Nanobody binding to a ParE-like toxin

An arginine on a helix, flanked by other basic residues on one side and hydrophobic ones on the other, marked this site on a ParE-like toxin domain-containing protein from the Parcubacteria group. The binder was a nanobody. Structures and outcomes alike came from computational prediction, and nothing was measured.

Target sequence: MISSTTEKFELLFSKLPPHVQKSARRNLFMWMNNPSHPSLLFKKPFAGKPFWSIRITKGYRAIGYLKSDQMFWFWIGNHDDYERFLAKL

Starting nanobody: EVQLVESGGGVVQPGGSLRLSCAASGSISSNSDLAWYRQAPGKQRELVALIEIDGDIKSADSVKGRFTISRVNAKDTVYLQMNSLRPEDTALYYCYMFRFGRRFLGGYWGQGTLVTVSS

The two are predicted to dock like this:
């Protein structure tokens, strides 16, 4: 199975603390194999829109765009920035 | 696309040893996590051992002290050394590679190699 990350996602990822980067890798690994795992909180923050989120740590989230059965991870950041980002969508 | 080919499976008596190998058709780059999974008949596929890009290793509790994962990136190969084999280790063993970076996120499975532990 294949999905994608965007340039924006990779830039945001590169600025995260190293322990958050490691957790992001582990949770994306888990998402690829078991997206229903309860620790991921894999969900749609909006009904009717193709955005999905997962938990990285207590304080961090990632957002992807699902199209044609392919996930495009385009955003990662702390929880406060996540809430602000969702308010603008 | 990456193809993974496992080898080294077979029939062995309890207490015996096997070494599984998994060769990648493409490069096992520094951006890959490598793992072995197994699936026994009628059971869900389970993680056996994982070696992450930074060298951190995780193993299932049921195999700790008996199984050792290793990687040789220059040979594009991951190994599973299985010692003190038990009948409950009987399963189809799969090599798995997870790549993340350079706008790519993907998982690749091998076809599996059968390990049978019986008297």
């Amino acid at each position: 199975m294949i999905s994608s990350t965007t340039e924006k996602f990779e830039l945001l990822f590169s600025k995260l603390p190293p322990h958050v980067q490691k957790s992001a890798r582990r949770n994306l690994f888990m998402w690829m194999n078991n997206p229903s795992h309860p620790s991921l909180l894999f969900k749609k923050p909006f009904a009717g829109k193709p955005f999905w989120s997962i938990r990285i740590t207590k304080g961090y989230r990632a957002i992807g765009y699902l199209k044609s059965d392919q996930m495009f991870w385009f955003w990662i950041g702390n929880h406060d920035d996540y809430e602000r980002f969702l308010a603008k969508l | 696309e990456v193809q993974l080919v496992e080898s080294g499976g077979g029939v062995v008596q309890p207490g015996g040893s096997l070494r599984l190998s998994c060769a990648a058709s493409g490069s096992i780059s520094s951006n890959s996590d490598l793992a072995w999974y197994r699936q026994a008949p009628g059971k869900q596929r389970e993680l056996v051992a994982l070696i992450e890009i930074d060298g951190d290793i995780k193993s299932a509790d049921s195999v700790k002290g008996r199984f050792t994962i290793s990687r040789v990136n220059a040979k594009d190969t991951v190994y599973l050394q299985m010692n003190s084999l038990r009948p409950e280790d009987t399963a189809l063993y799969y090599c798995y590679m997870f790549r993340f970076g350079r706008r790519f996120l993907g998982g690749y499975w091998g076809q599996g190699t059968l390990v049978t532990v019986s008297s």

Numbering ran sequentially along each chain rather than by an antibody scheme. All mutations were in the binder, and each variant was built on and compared with the working design, the best one up to that point.

D56W/Y96D/R103N/L105E altered CDR2 and CDR3. Asp56 had formed salt bridges with target Lys22 and Arg26, Tyr96 had touched target Phe29 and Asn33, Arg103 had paired with target Glu7, and Leu105 had lain against target Ser3, Thr5, Leu28 and Met32. The variant's predicted grip on the target loosened sharply. No reliable complex emerged, perhaps because charge pairs were removed while acids entered hydrophobic positions.

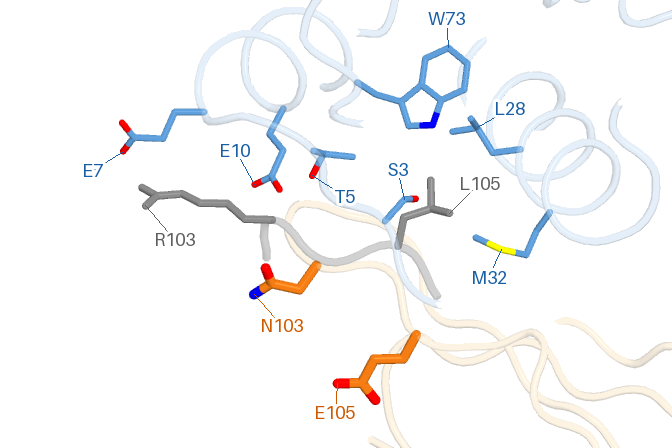
L105E and R103N overlaid on the earlier pose near target Ser3, Glu7, Leu28 and Met32, with old side chains gray, new ones orange and target residues blue. The close-ups each come from a single predicted structure, whose polar contacts are dashed; the discussion ignores those that don't recur across predictions.

L105F alone enlarged that CDR3 leucine, whose backbone also hydrogen-bonded to target Ser3. In the model, it left the binder worse at binding. The ring reached target Trp31 and Trp73, but binder Phe100 came away from target Thr5 and Phe9, so the extra bulk may have disturbed neighboring packing.

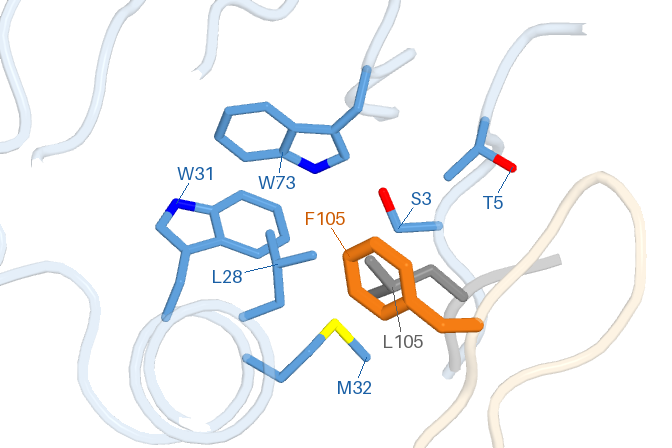
L105F with target Ser3, Thr5, Leu28, Trp31, Met32 and Trp73.

F98A removed a CDR3 ring that had rested on target Leu28 and Phe29. With it in place, the binder was predicted to fall far short of the working design. The model found no dependable placement, suggesting that a methyl group could not cover this hydrophobic patch.

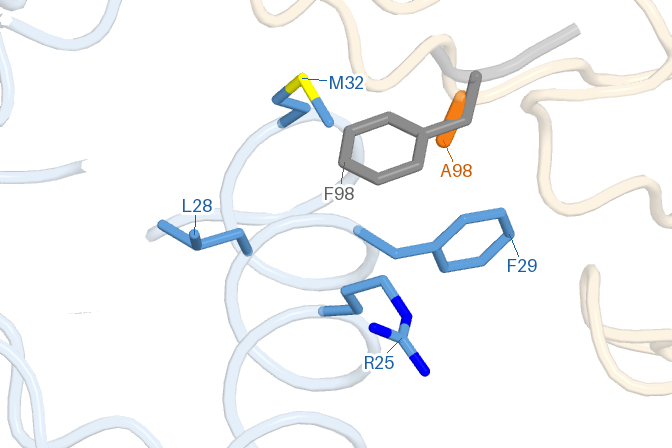
F98A with target Arg25, Leu28, Phe29 and Met32.

D33A/F98E replaced the same ring along with CDR1 Asp33, which had paired with target Arg25 and touched Phe29. Compared with the working design, this binder showed a large loss of predicted affinity. Its position was uncertain. Losing a salt bridge and setting an acid against hydrophobic residues could both have contributed.

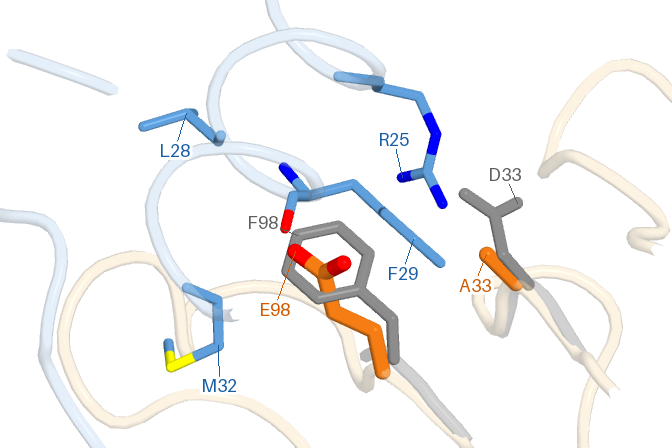
F98E and D33A overlaid on the earlier pose near target Arg25, Leu28 and Phe29.

I53N changed a CDR2 isoleucine that had leaned on target Arg25. The modelled grip tightened, and this became the working design. Asn53 kept the packing and added a hydrogen bond to the arginine, which apparently outweighed the loss of a backbone bond between binder Gly107 and target Met1.

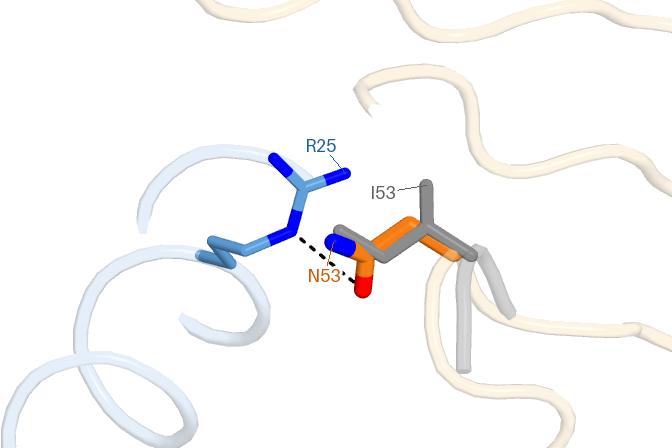
I53N with target Arg25.

D33L/L50R/F100I/G106N spanned all three loops. Besides the Asp33 salt bridge, it involved Leu50 on target Phe29, Gly106 grazing target Met32, and Phe100 nestled among target Thr5, Phe9, Phe13, Arg25 and Leu28. In the model, the binder became far worse at binding. Leu33 could not pair with Arg25, Arg50 sat near the like-charged target Arg26, and Ile100 missed Thr5 and Phe9. Binder Glu52 also switched from Arg26 to Arg25. Repulsion and poorer packing probably both counted.

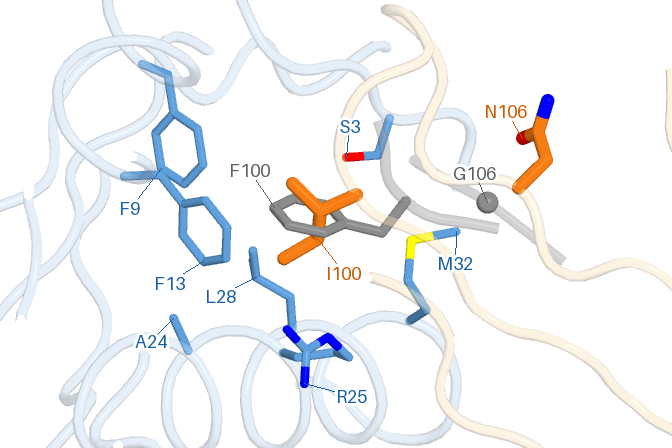
F100I and G106N with target Phe9, Phe13, Arg25, Leu28 and Met32.

N31W/F100Y added a hydroxyl to the Phe100 ring and enlarged CDR1 Asn31, whose backbone had bonded to target Arg25. The binder was predicted to underperform the working design badly. No credible pose resulted. Either a buried hydroxyl or a crowded tryptophan might have been responsible.

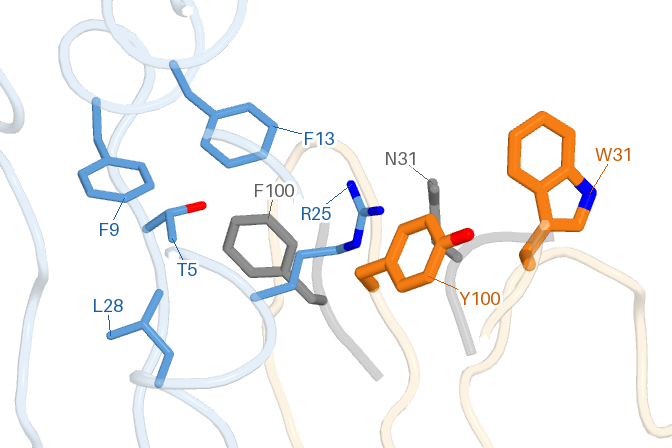
F100Y and N31W with target Thr5, Phe9, Phe13, Arg25 and Leu28.

G107N gave a side chain to a CDR3 glycine that had only brushed target Met32. Computed affinity dropped steeply relative to the working design. Asn107 packed against Met32, while binder Phe100 left target Thr5. These small shifts hardly explained the drop, though the loop may have needed glycine's backbone freedom.

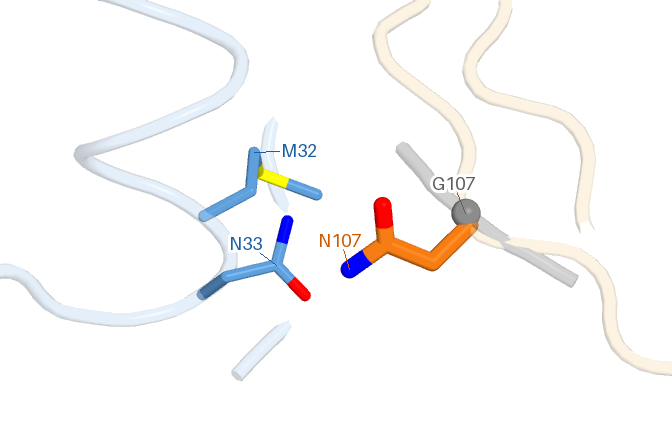
G107N with target Met32 and Asn33.

D33S/E52I removed acids facing the basic helix: Asp33 opposite target Arg25, and CDR2 Glu52 opposite target Lys22 and Arg26. The predicted grip loosened greatly. The binder could not be placed with confidence, consistent with a need for negative charge here, although neither mutation was tested alone.

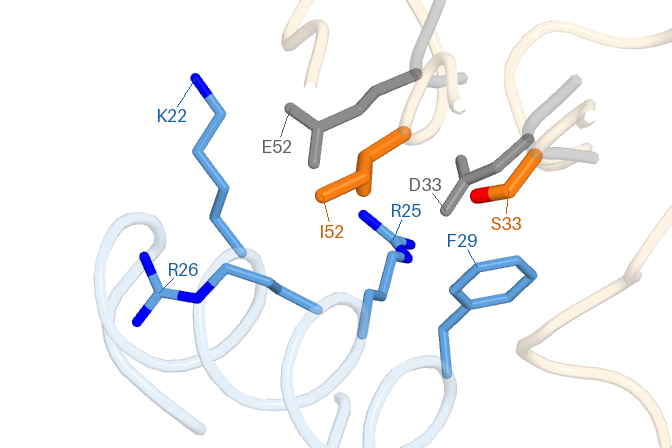
E52I and D33S with target Lys22, Arg25, Arg26 and Phe29.

L105F was then tried on the design carrying Asn53, where Leu105 had bonded to target Ser3 and touched Thr5, Leu28 and Met32. In the model, it left binding about the same and was not adopted. The ring again reached target Trp31 and Trp73, but binder Phe100 lost target Thr5 and Phe9, and binder Phe98 lost Met32. Gains and losses seemed to cancel.

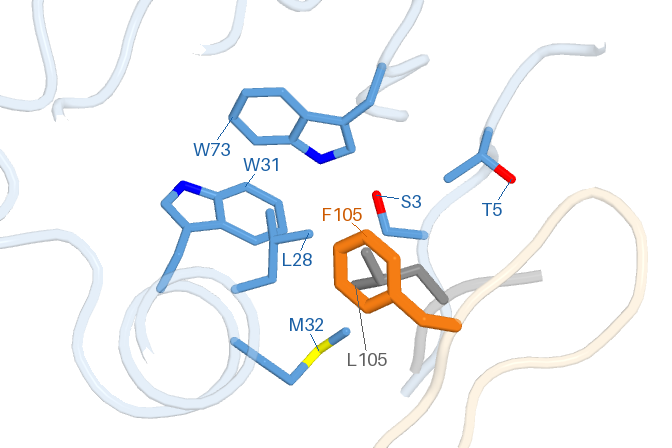
L105F with target Ser3, Thr5, Leu28, Trp31, Met32 and Trp73.

R103G/F104D changed adjacent CDR3 residues. Arg103 had paired with target Glu7 and bonded through its backbone to Glu10, while Phe104 had merely skimmed the target. With both in place, the binder was predicted to outbind the working design, and replaced it. Gly103 kept the backbone bond without the salt bridge, and Asp104 made little contact. Binder Phe100 gained a backbone bond to target Arg25, and Leu105 reached target Ser3 and Trp73, suggesting that the loop had settled more snugly.

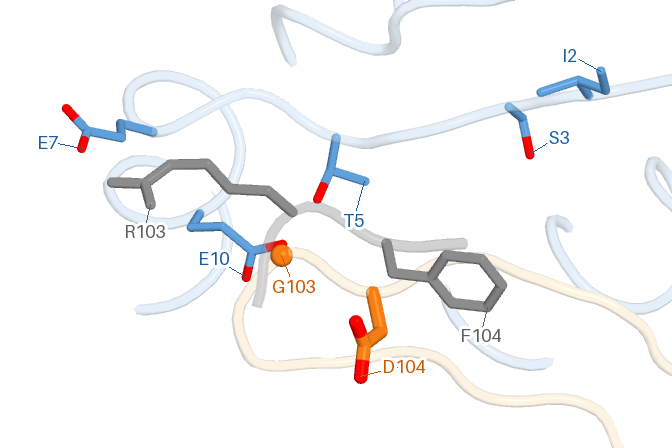
R103G and F104D with target Ser3, Thr5, Glu7 and Glu10.

S32T/L50V/R102N/L105F came next. Ser32 and Arg102 had lightly touched target Arg25 and Glu10 respectively, Leu50 had rested on target Phe29, and Leu105 had lain along target Ser3 to Thr5, beside Leu28 and Trp73. Predicted affinity rose, and all four were carried forward. Thr32, Val50 and Asn102 kept similar contacts, while Phe105 added target Met32 but gave up the Ser3 hydrogen bond. Binder Tyr37, in the framework, bonded to target Asn33, and binder Glu52 gained a salt bridge to target Lys22. The remodelled loop may have accommodated the ring better, but no single mutation could be credited.

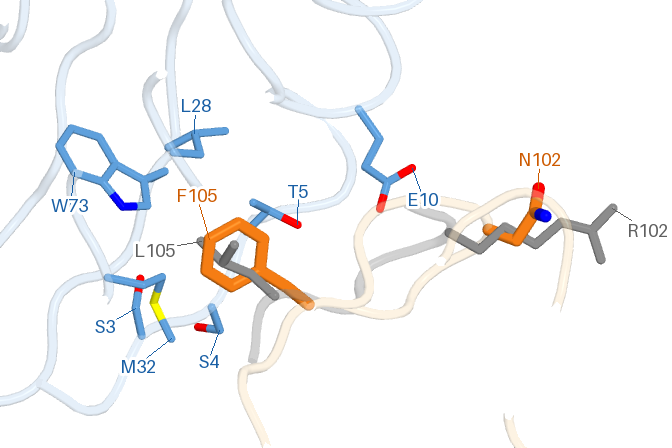
L105F and R102N with target Ser3, Thr5, Glu10, Leu28, Met32 and Trp73.

G101Q replaced a CDR3 glycine at the edge of target Glu10. The modelled grip loosened severely. Gln101 found no lasting partner, binder Phe100 lost target Phe9, and binder Phe105 lost target Ser4. Glycine probably permitted a turn that positioned both rings.

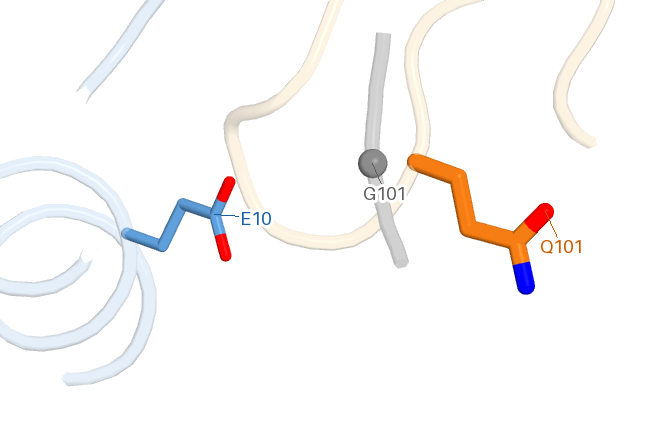
G101Q with target Glu10.

T32Y enlarged a CDR1 threonine that had made only glancing contact with target Arg25. In the model, it left the binder far worse at binding. No trustworthy complex formed. Since serine and threonine had both been tolerated, there may have been no room for a ring.

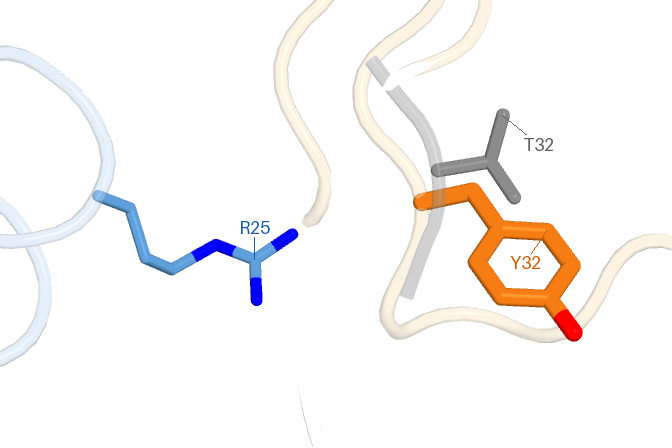
T32Y with target Arg25.

F100I, this time alone, replaced the ring lodged among target Thr5, Phe9, Phe13, Arg25 and Leu28. The binder was predicted to underperform the working design. Ile100 retained Phe9, Phe13 and Arg25, including the backbone bond, but lost Thr5 and Leu28. The shorter, branched side chain apparently filled the pocket less well.

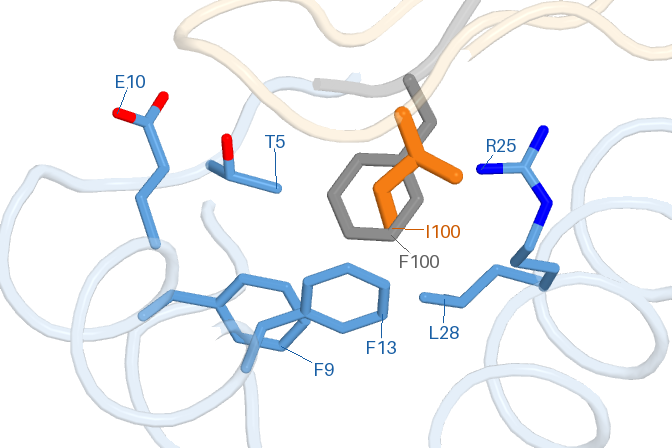
F100I with target Thr5, Phe9, Phe13, Arg25 and Leu28.

D54Y/Y96D changed Asp54, a CDR2 partner of target Lys22, and Tyr96, which had packed on target Phe29 and hydrogen-bonded to Asn33. Against the working design, the variant showed a large loss of computed affinity. It adopted a different pose, with Tyr54 lacking a stable contact and Asp96 pairing with target Lys49. The lost contacts had probably helped fix the original orientation.

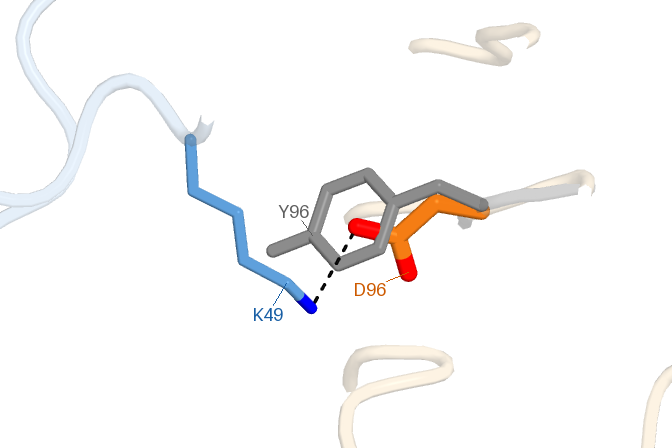
Y96D with target Lys49, with the old binder overlaid on the new pose.

Y96R/G103N replaced that same tyrosine and the glycine whose backbone had bonded to target Glu10. The predicted grip loosened drastically, and the model settled on no convincing pose. Arginine may have been a poor substitute for a ring against target Phe29, or asparagine may have strained the loop.

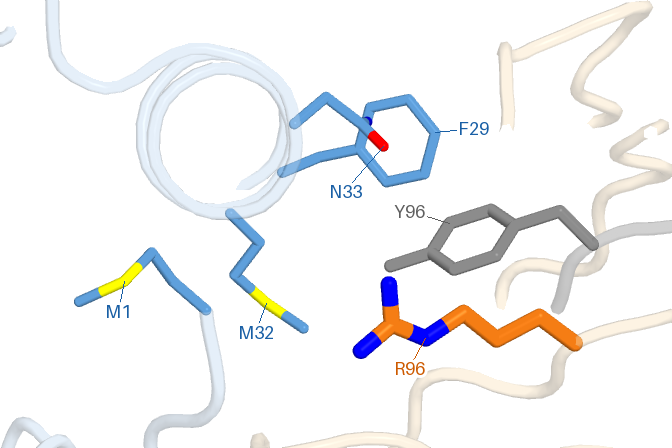
Y96R with target Met1, Phe29, Met32 and Asn33.

The best design overall carried S32T/L50V/I53N/R102N/R103G/F104D/L105F. It was predicted to bind far better than the starting nanobody, with a confidently modelled interface.

Final nanobody: EVQLVESGGGVVQPGGSLRLSCAASGSISSNTDLAWYRQAPGKQRELVAVIENDGDIKSADSVKGRFTISRVNAKDTVYLQMNSLRPEDTALYYCYMFRFGNGDFGGYWGQGTLVTVSS

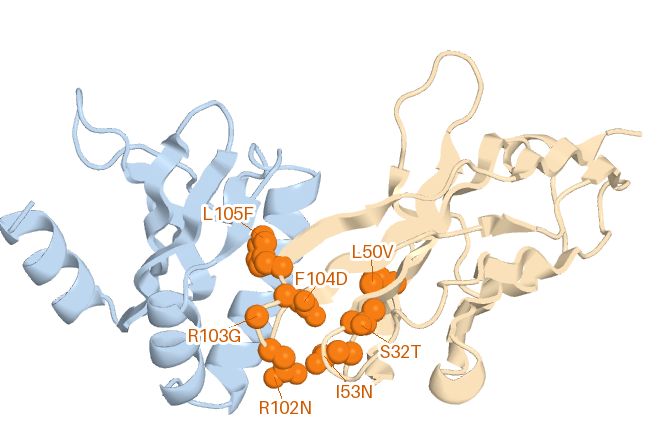
The whole final complex, with the target pale blue, the binder pale orange and side chains that differ from the start as orange spheres.

Taken together, the predictions favored a binder with acidic and aromatic surfaces side by side. Binder Asp33, Glu52, Asp54 and Asp56 met target Lys22, Arg25 and Arg26, and Asn53 improved on isoleucine beside Arg25. Binder Phe98 covered target Leu28, Phe29 and Met32, Phe100 filled the pocket by target Phe9 and Phe13, and Tyr96 bridged target Phe29 and Asn33. The evidence was most direct for Asn53, Phe98 and Phe100, since the acids and Tyr96 were changed only in combinations. Position 50 suited a modest hydrophobic residue, and position 105 took leucine or phenylalanine, with the ring's value depending on its surroundings.

The predictions disfavored shrinking the central rings, replacing the glycines at 101 and 107, and adding bulk at 32. Variants that removed the acids facing the basic helix, or put charges against the hydrophobic patch, also fared poorly. The salt bridge to target Glu7 appeared dispensable, and added contacts seemed to help only when CDR3 kept its aromatic residues seated.